# Reading a nanobody interface on CSON002121

The target was the CSON002121 protein of the biting midge *Culicoides sonorensis*, possibly just one domain of it.

Target sequence: MFTSHLFTPEINDVRFNIRVLGMTDSYFIYIGQSECEIFDSLALAMKVPSNNEVVKTTIIESGDSTAEDIAFKLTKKLGKPVYLSCSGIEDRLVIQPGVINYIFNEVVPKLT

Starting nanobody sequence: EVQLVESGGGLVQAGGSLRLSCVASGISSFTYQNAWYRQPPGNERDWVATIDDDEAALADSVKGRFTVSRDNAKNTLYLQMNSLEPEDTATYYCWDWDEVIWGQGTLVTVSS

A model of the two together, with the target as the first chain:
Amino acid sequence: MFTSHLFTPEINDVRFNIRVLGMTDSYFIYIGQSECEIFDSLALAMKVPSNNEVVKTTIIESGDSTAEDIAFKLTKKLGKPVYLSCSGIEDRLVIQPGVINYIFNEVVPKLT
Amino acid sequence: EVQLVESGGGLVQAGGSLRLSCVASGISSFTYQNAWYRQPPGNERDWVATIDDDEAALADSVKGRFTVSRDNAKNTLYLQMNSLEPEDTATYYCWDWDEVIWGQGTLVTVSS
Repeated sequence: MFTSHLFTPEINDVRFNIRVLGMTDSYFIYIGQSECEIFDSLALAMKVPSNNEVVKTTIIESGDSTAEDIAFKLTKKLGKPVYLSCSGIEDRLVIQPGVINYIFNEVVPKLT
Repeated sequence: EVQLVESGGGLVQAGGSLRLSCVASGISSFTYQNAWYRQPPGNERDWVATIDDDEAALADSVKGRFTVSRDNAKNTLYLQMNSLEPEDTATYYCWDWDEVIWGQGTLVTVSS
């Protein structure tokens, strides 16, 4: 069974699309600016079956660890593997905090 | 269990100053990104400031009046608010990136 969600928040005067595909045992999440969606990063986070620790890995490199770090925290919260792609949130001080806050306070509750 | 506790709010006259504190308890520490948000009465939560290592950013509406800092030895985040205006009246919340949690807030009321 597949579920699909689209969220379109405006954060610090920038509009984002957050696209969530819920799959049987995993999530795919895309985060990008509404006017210029770019798919140039991809990370996976998942729990190790033997000890429940979360590990993260890079599938498509983007030059920083933003996608990996977000996927890691989402897998810890959701308990399922998360594939995550993001673009347009490189500003760690002004943009990222608002986007991450929105995801955990508005998106995650809709998935659980 | 990790908790964030804000303090230092209160009633102050326009032009005055307040220093807000946010103390982390439990096993968490302020090692990555922290932020201050505020929620004016009847409005949405607005970003105020972010601090990451030795970099900081502030919302345009508070630049030159507010300063964000933290003391990692005390696990404490600070917001120094000077030249307060009635528009600064809000409940102020601190936020922690690692635990993705909010404090319960401290009310600041600025009277004219």

Residues are numbered sequentially along each chain, not by an antibody scheme. All structures and binding effects here were computed, and none was measured.

The starting nanobody lay across a target loop and neighboring helices. At the loop, binder Gln33 and Thr50 hydrogen-bonded to the backbone of target Arg92 and Leu93, respectively, and binder Asp52 formed a salt bridge with Arg92. The binder's CDR3 loop covered helical target residues including Lys73, Pro97, Ile100 and Phe104. From its framework, Tyr37, Trp47 and Trp102 met target Gly98, Val94 and Asn101, in that order.

Each trial made one binder mutation in the template, meaning the best design so far.

## Trial 1: Val100Thr

Val100, in CDR3, rested against target Phe104. For the Val100Thr variant, predicted binding strength persisted, and the template stayed. Threonine kept that contact and reached target Lys73, although binder Asp98 lost its salt bridge there. Its resemblance to valine in shape probably made the hydroxyl tolerable.

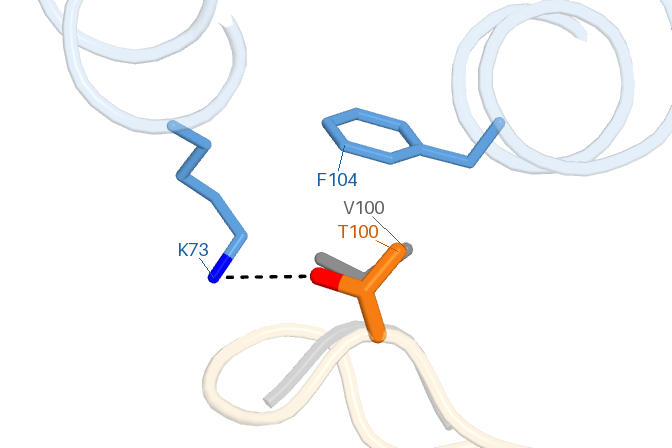
Val100Thr beside target Lys73 and Phe104, with the old side chain gray, the new one orange and target residues blue. The close-ups each come from a single predicted structure, whose polar contacts are dashed; the text follows the consensus of the predictions, so the two can differ.

## Trial 2: Val100Ala

Val100Ala trimmed the same side chain facing target Phe104. The variant was modelled to engage the target about as strongly as the template, which was retained. Alanine still touched Phe104, suggesting that a small group sufficed.

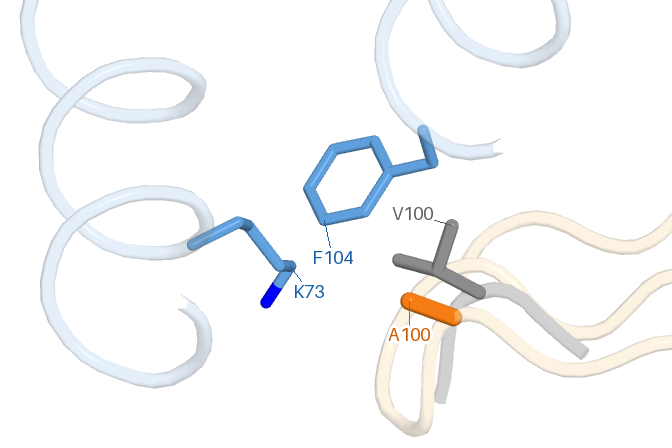
Val100Ala with target Lys73 and Phe104.

## Trial 3: Ile51Met

Ile51, in CDR2, only grazed target Leu93. The sequence containing Ile51Met was predicted to bind with essentially unchanged tightness and was not adopted. Methionine made no lasting target contact, but there had been little to lose.

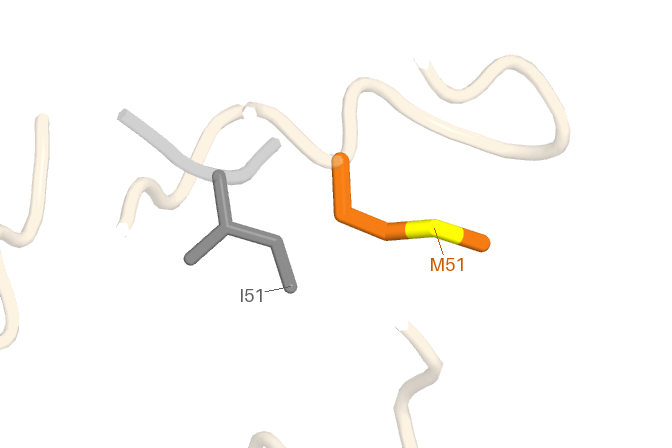
Ile51Met, with no target residue close enough to draw.

## Trial 4: Thr50Asp

Thr50, in CDR2, hydrogen-bonded to the backbone of target Leu93 and nestled against Leu93 and Pro97. For Thr50Asp, predicted binding strength shrank, so threonine stayed. The variant could not be placed reliably on the target. A charged carboxylate may be costly to bury among these nonpolar side chains.

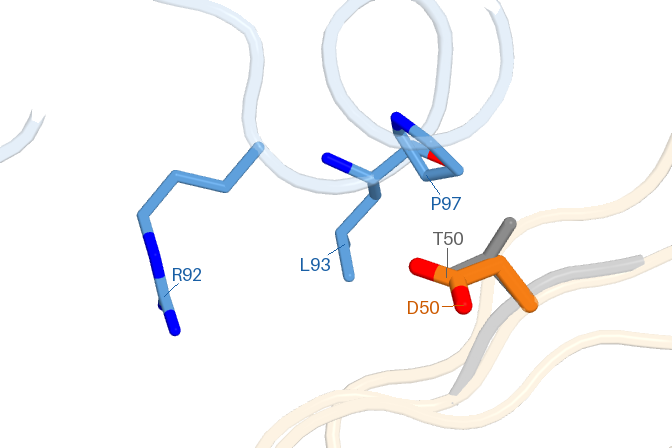
Thr50Asp laid onto the earlier design's pose, with target Arg92, Leu93 and Pro97.

## Trial 5: Ala57Trp

Ala57, also in CDR2, sat against target Leu93. The Ala57Trp variant was expected to engage the target less strongly than the template and was dropped. Its binding position was uncertain, but an indole may simply have been too large for a space that suited a methyl group.

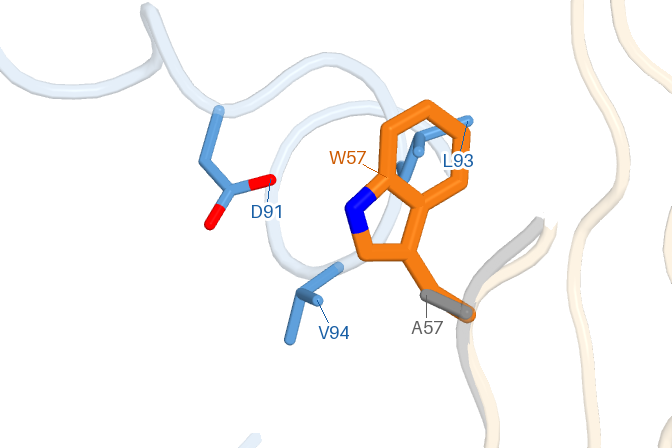
Ala57Trp laid onto the earlier design's pose, with target Asp91, Leu93 and Val94.

## Trial 6: Thr50Ile

Thr50Ile put hydrocarbon in place of the hydroxyl-bearing residue bonded to target Leu93. This sequence was predicted to bind more loosely and was set aside. No trustworthy pose emerged. Isoleucine's side chain cannot hydrogen-bond, which plausibly left the target backbone without a partner.

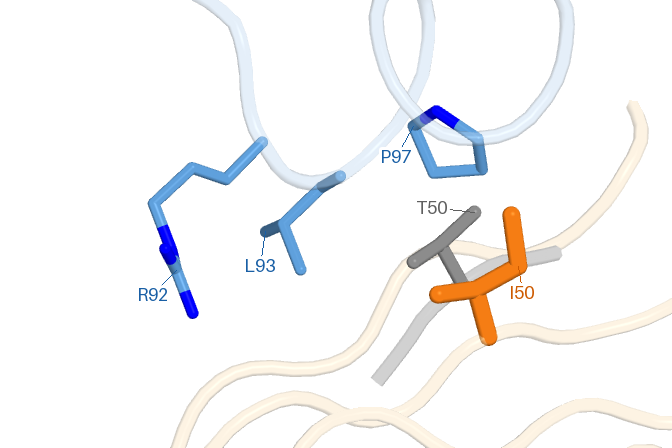
Thr50Ile with target Arg92, Leu93 and Pro97.

## Trial 7: Trp95His

Trp95, in CDR3, covered target Pro97 and Ile100. With Trp95His, computed binding strength fell, and tryptophan was kept. The pose was again unreliable. The smaller, more polar histidine probably could not cover this hydrophobic patch as well.

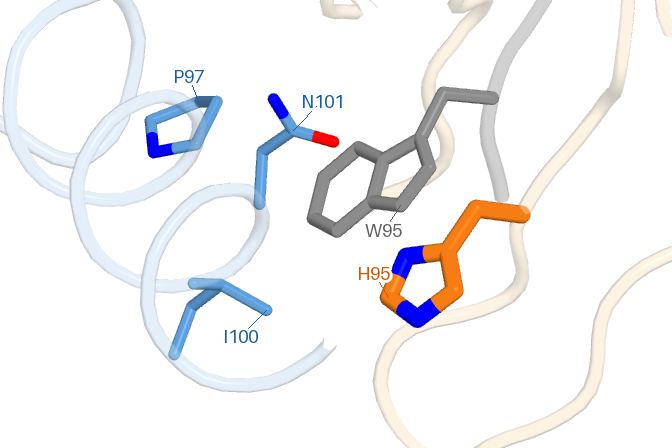
Trp95His with target Pro97, Ile100 and Asn101.

## Trial 8: Phe30Asp

Phe30, in CDR1, had no steady contact with the target. The Phe30Asp variant was predicted to engage the target far more strongly and became the template.

Asp30 made no steady contact either, but the interface shifted. Binder Trp95 gained a hydrogen bond to target Asn101, while binder Trp97 gained a backbone hydrogen bond to Lys73 and contact with Gln96. Binder Gln33 and Tyr37 lost their bonds to the target backbone. The benefit was presumably indirect, perhaps through the shape of CDR1.

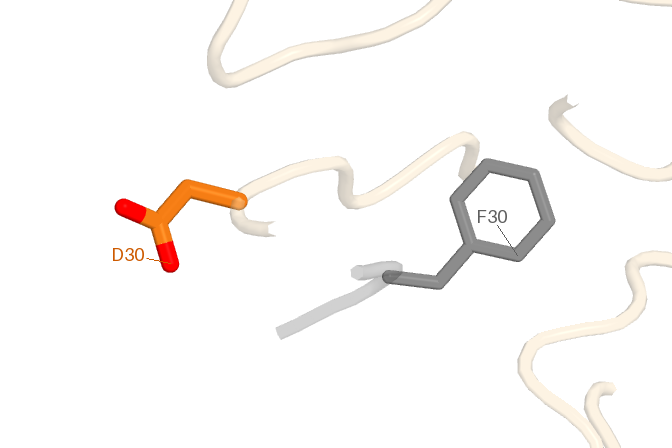
Phe30Asp, with the old binder laid onto the new pose and no target residue close enough to draw.

## Trial 9: Trp97Tyr

Trp97, in CDR3, now had a backbone hydrogen bond to target Lys73 and leaned on Arg92, Gln96 and Ile100. The sequence containing Trp97Tyr was modelled to bind more tightly and took over as template, carrying Asp30 along. Tyrosine kept the bond and settled against Lys73 and Ile100. Its narrower ring may have fitted better beside their hydrocarbon portions.

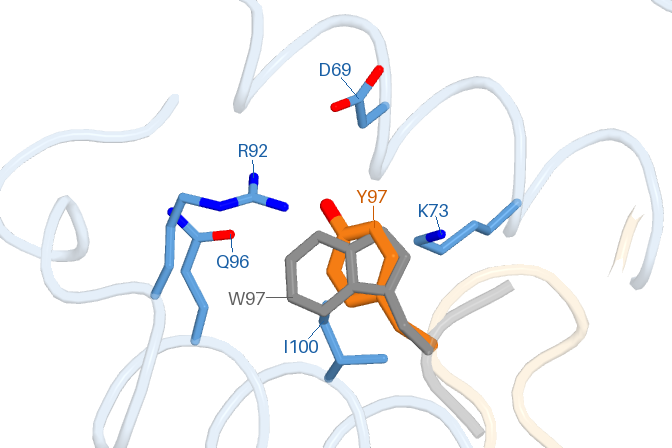
Trp97Tyr with target Asp69, Lys73, Arg92, Gln96 and Ile100.

## Trial 10: Val100Leu

Binder Val100 by now touched target Lys73, Ile100 and Phe104. For Val100Leu, predicted binding strength shrank sharply, so valine remained. Leucine missed Ile100, and binder Trp95 lost both its hydrogen bond and its packing with target Asn101. Since threonine and alanine had been tolerated, albeit in an earlier template, the longer side chain likely crowded the site.

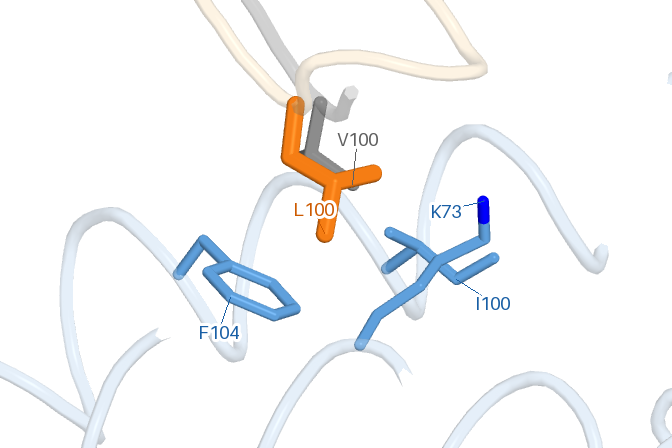
Val100Leu with target Lys73, Ile100 and Phe104.

## Trial 11: Thr50Val

Thr50 still touched target Leu93 and bonded to its backbone. The Thr50Val variant was computed to engage the target far less strongly than the template and was discarded. Valine preserved the packing but lost the hydrogen bond, and new contacts elsewhere did not compensate. Because the two residues have nearly the same shape, this points to the hydroxyl as the important feature.

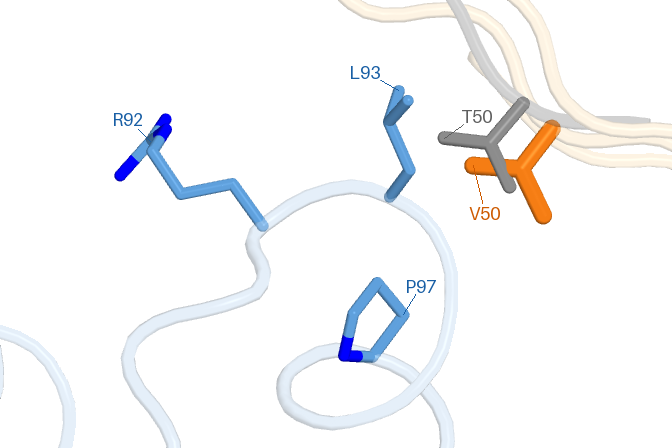
Thr50Val with target Arg92, Leu93 and Pro97.

## Trial 12: Ile51Leu

Ile51 remained only marginally in touch with target Leu93. The sequence containing Ile51Leu was predicted to bind more loosely, leaving the template unchanged. Leucine had no steady target contact, while binder Tyr97 gained a hydrogen bond to target Gln96. These contacts do not explain why leucine fared worse when methionine had been neutral.

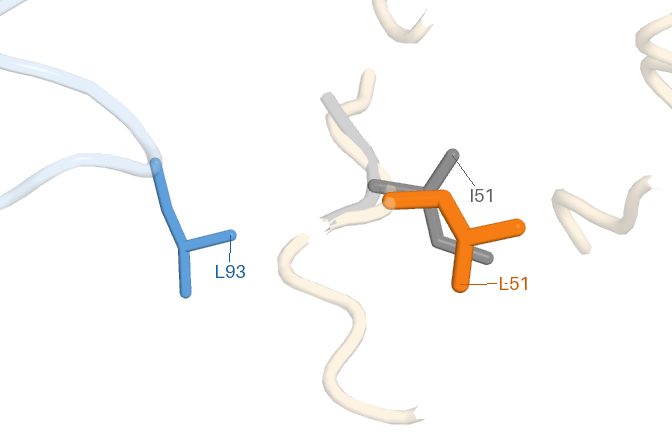
Ile51Leu with target Leu93.

## Trial 13: Thr50Asn

Thr50Asn offered an amide in place of the hydroxyl bonded to target Leu93. Predicted binding strength held about level, and the template kept threonine. Asparagine preserved both the backbone bond and the packing, though the binder lost other links, including Asp52's salt bridge to target Arg92. Taken with aspartate, isoleucine and valine, this suggests that the position needs an uncharged hydrogen-bonding side chain.

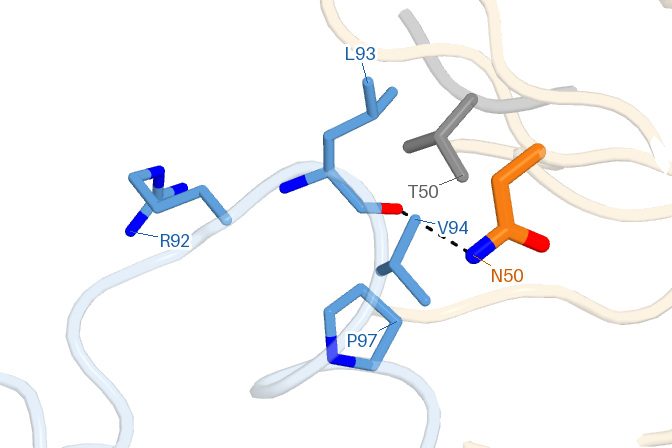
Thr50Asn with target Arg92, Leu93, Val94 and Pro97.

## Trial 14: Asp98Leu

Asp98, in CDR3, only brushed target Lys73 in this template. The Asp98Leu variant was expected to engage the target much less strongly and was not kept. Leucine also just skimmed Lys73, but binder Trp95 lost its packing with target Pro97 and Ile100 and its bond to Asn101. Aspartate may have supported the shape of CDR3 as well as complementing the lysine's charge.

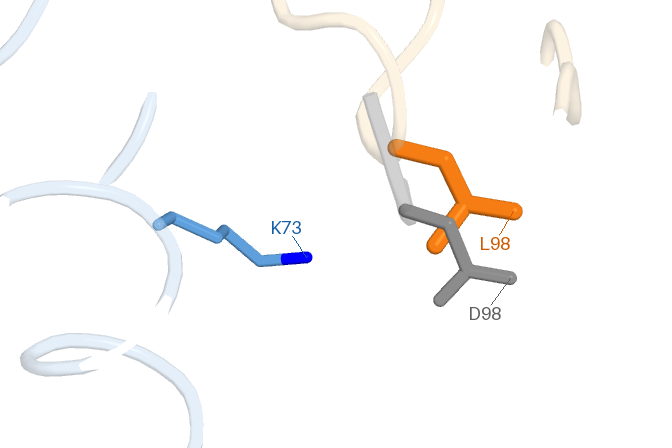
Asp98Leu with target Lys73.

## Trial 15: Ser29Ile

Ser29, in CDR1, made no lasting target contact. The sequence containing Ser29Ile was predicted to bind more tightly and became the template, with Asp30 and Tyr97 retained. Ile29 also stayed clear of the target, yet binder Gln33 now lay against target Arg92 and hydrogen-bonded to both its backbone and side chain. Isoleucine may have settled CDR1 in a way that positioned Gln33.

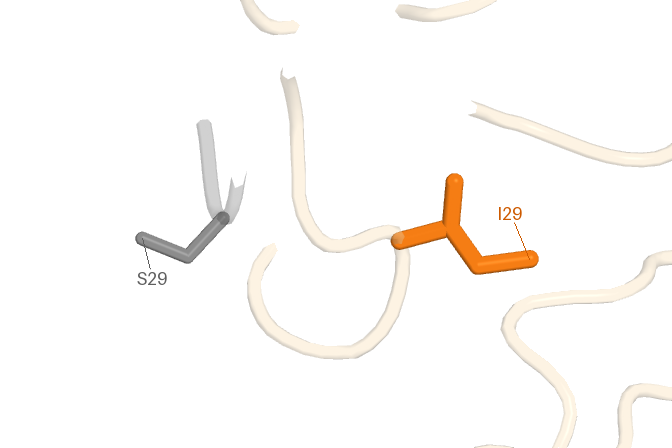
Ser29Ile, with the old binder laid onto the new pose and no target residue close enough to draw.

## Trial 16: Gln33Leu

Gln33, in CDR1, hydrogen-bonded to target Gln96 besides holding Arg92. For Gln33Leu, modelled binding strength declined, so glutamine stayed. Leucine scarcely reached Arg92, and binder Asp98 lost the salt bridge it had in this template with target Lys73. Losing the amide's hydrogen bonds was the likely cost.

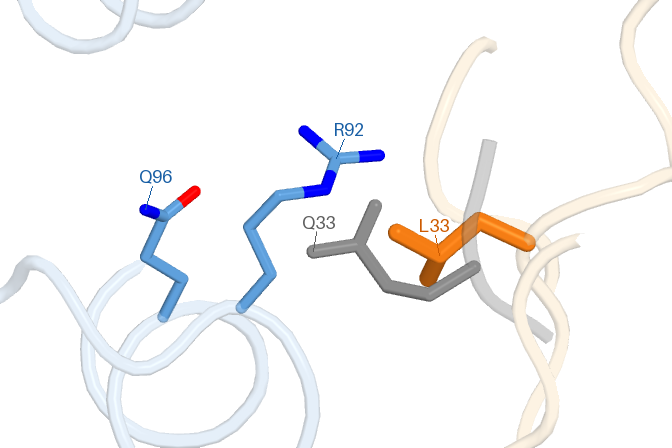
Gln33Leu with target Arg92 and Gln96.

## Trial 17: Asp52Glu

Asp52, in CDR2, formed a salt bridge with target Arg92. The Asp52Glu variant was predicted to engage the target far less strongly than the template and was rejected. Glutamate kept the bridge, but binder Gln33 lost its packing with Arg92 and its bonds to the side chains of Arg92 and Gln96. The extra methylene probably disturbed this network even though the charge was conserved.

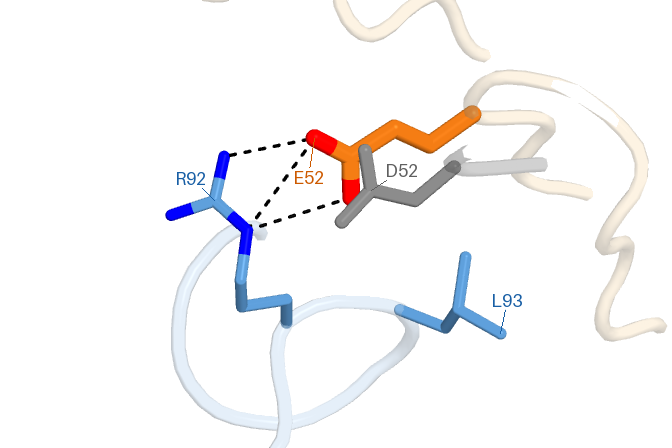
Asp52Glu with target Arg92 and Leu93.

## Trial 18: Tyr32Gly

Tyr32, in CDR1, lightly touched target Asp69 and Arg92. The sequence containing Tyr32Gly was computed to bind more loosely and was not carried forward. Glycine made no steady contact, neighboring Gln33 lost its bonds to the side chains of target Arg92 and Gln96, and binder Asp98 lost its salt bridge. Exchanging a large ring for flexible glycine may have loosened CDR1.

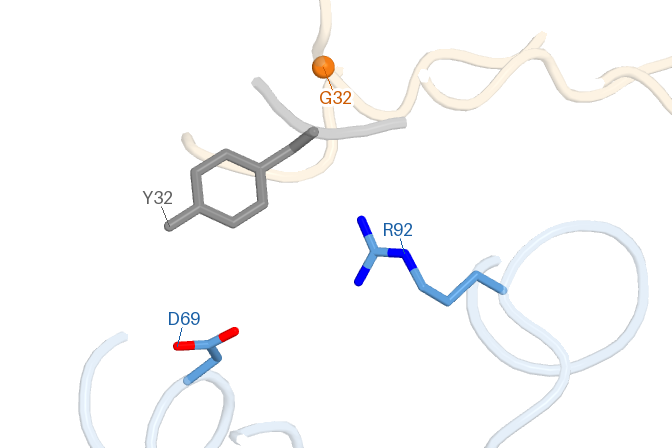
Tyr32Gly with target Asp69 and Arg92.

## Trial 19: Glu55Arg

Glu55, in CDR2, made only glancing contact with target Leu93. For Glu55Arg, predicted binding strength was about the same, and the template stood. The new arginine lay near the like charge of target Arg92 without evident penalty, perhaps because water screened this edge of the interface.

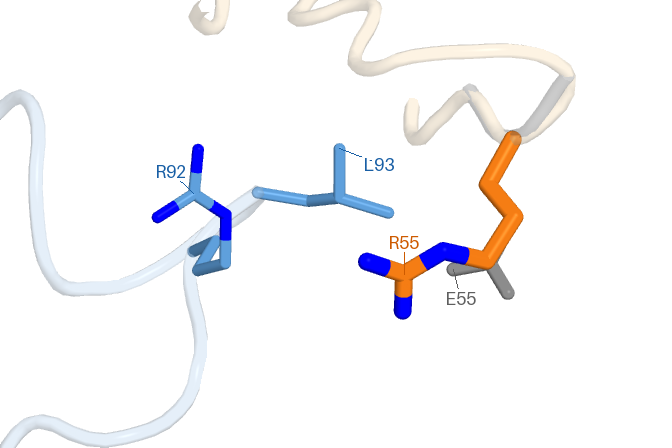
Glu55Arg with target Arg92 and Leu93.

## The resulting design

The best design was Ser29Ile + Phe30Asp + Trp97Tyr. It was predicted to bind far more strongly than the starting nanobody, with a confidently modelled interface.

Final sequence: EVQLVESGGGLVQAGGSLRLSCVASGISIDTYQNAWYRQPPGNERDWVATIDDDEAALADSVKGRFTVSRDNAKNTLYLQMNSLEPEDTATYYCWDYDEVIWGQGTLVTVSS

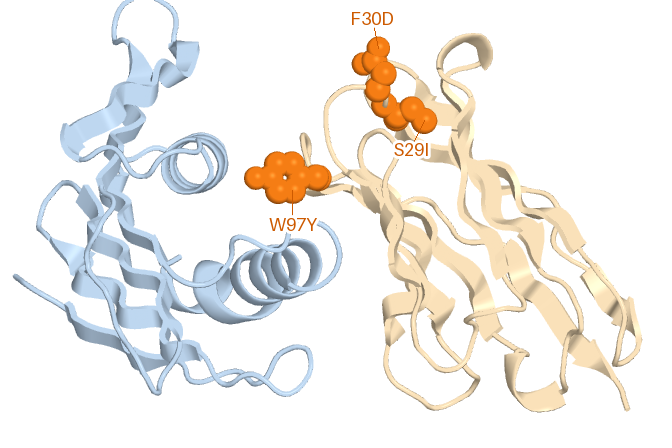
The final complex, with the target pale blue, the binder pale orange and the Ile29, Asp30 and Tyr97 side chains as orange spheres.

## What this target wants from a binder

At the target loop, the predictions favor precisely sized polar groups. Binder position 50 wants an uncharged hydrogen-bonding residue, threonine or asparagine, for the backbone of target Leu93. Target Arg92 is best met by a short acid at binder position 52 and glutamine at 33, which also reaches Gln96.

On the helices, they favor binder Trp95 over target Pro97, Ile100 and Asn101, with binder Tyr97 and Asp98 beside Lys73 and a compact residue at binder position 100 facing Phe104. Behind the interface, Ile29 and Asp30 were favored without steady target contacts of their own, so the residues shaping CDR1 deserve attention too.

The predictions argue against large side chains at binder positions 57 and 100, an acid or pure hydrocarbon at 50, a longer acid at 52, histidine at 95, glycine at 32, and leucine at 33, 51 or 98.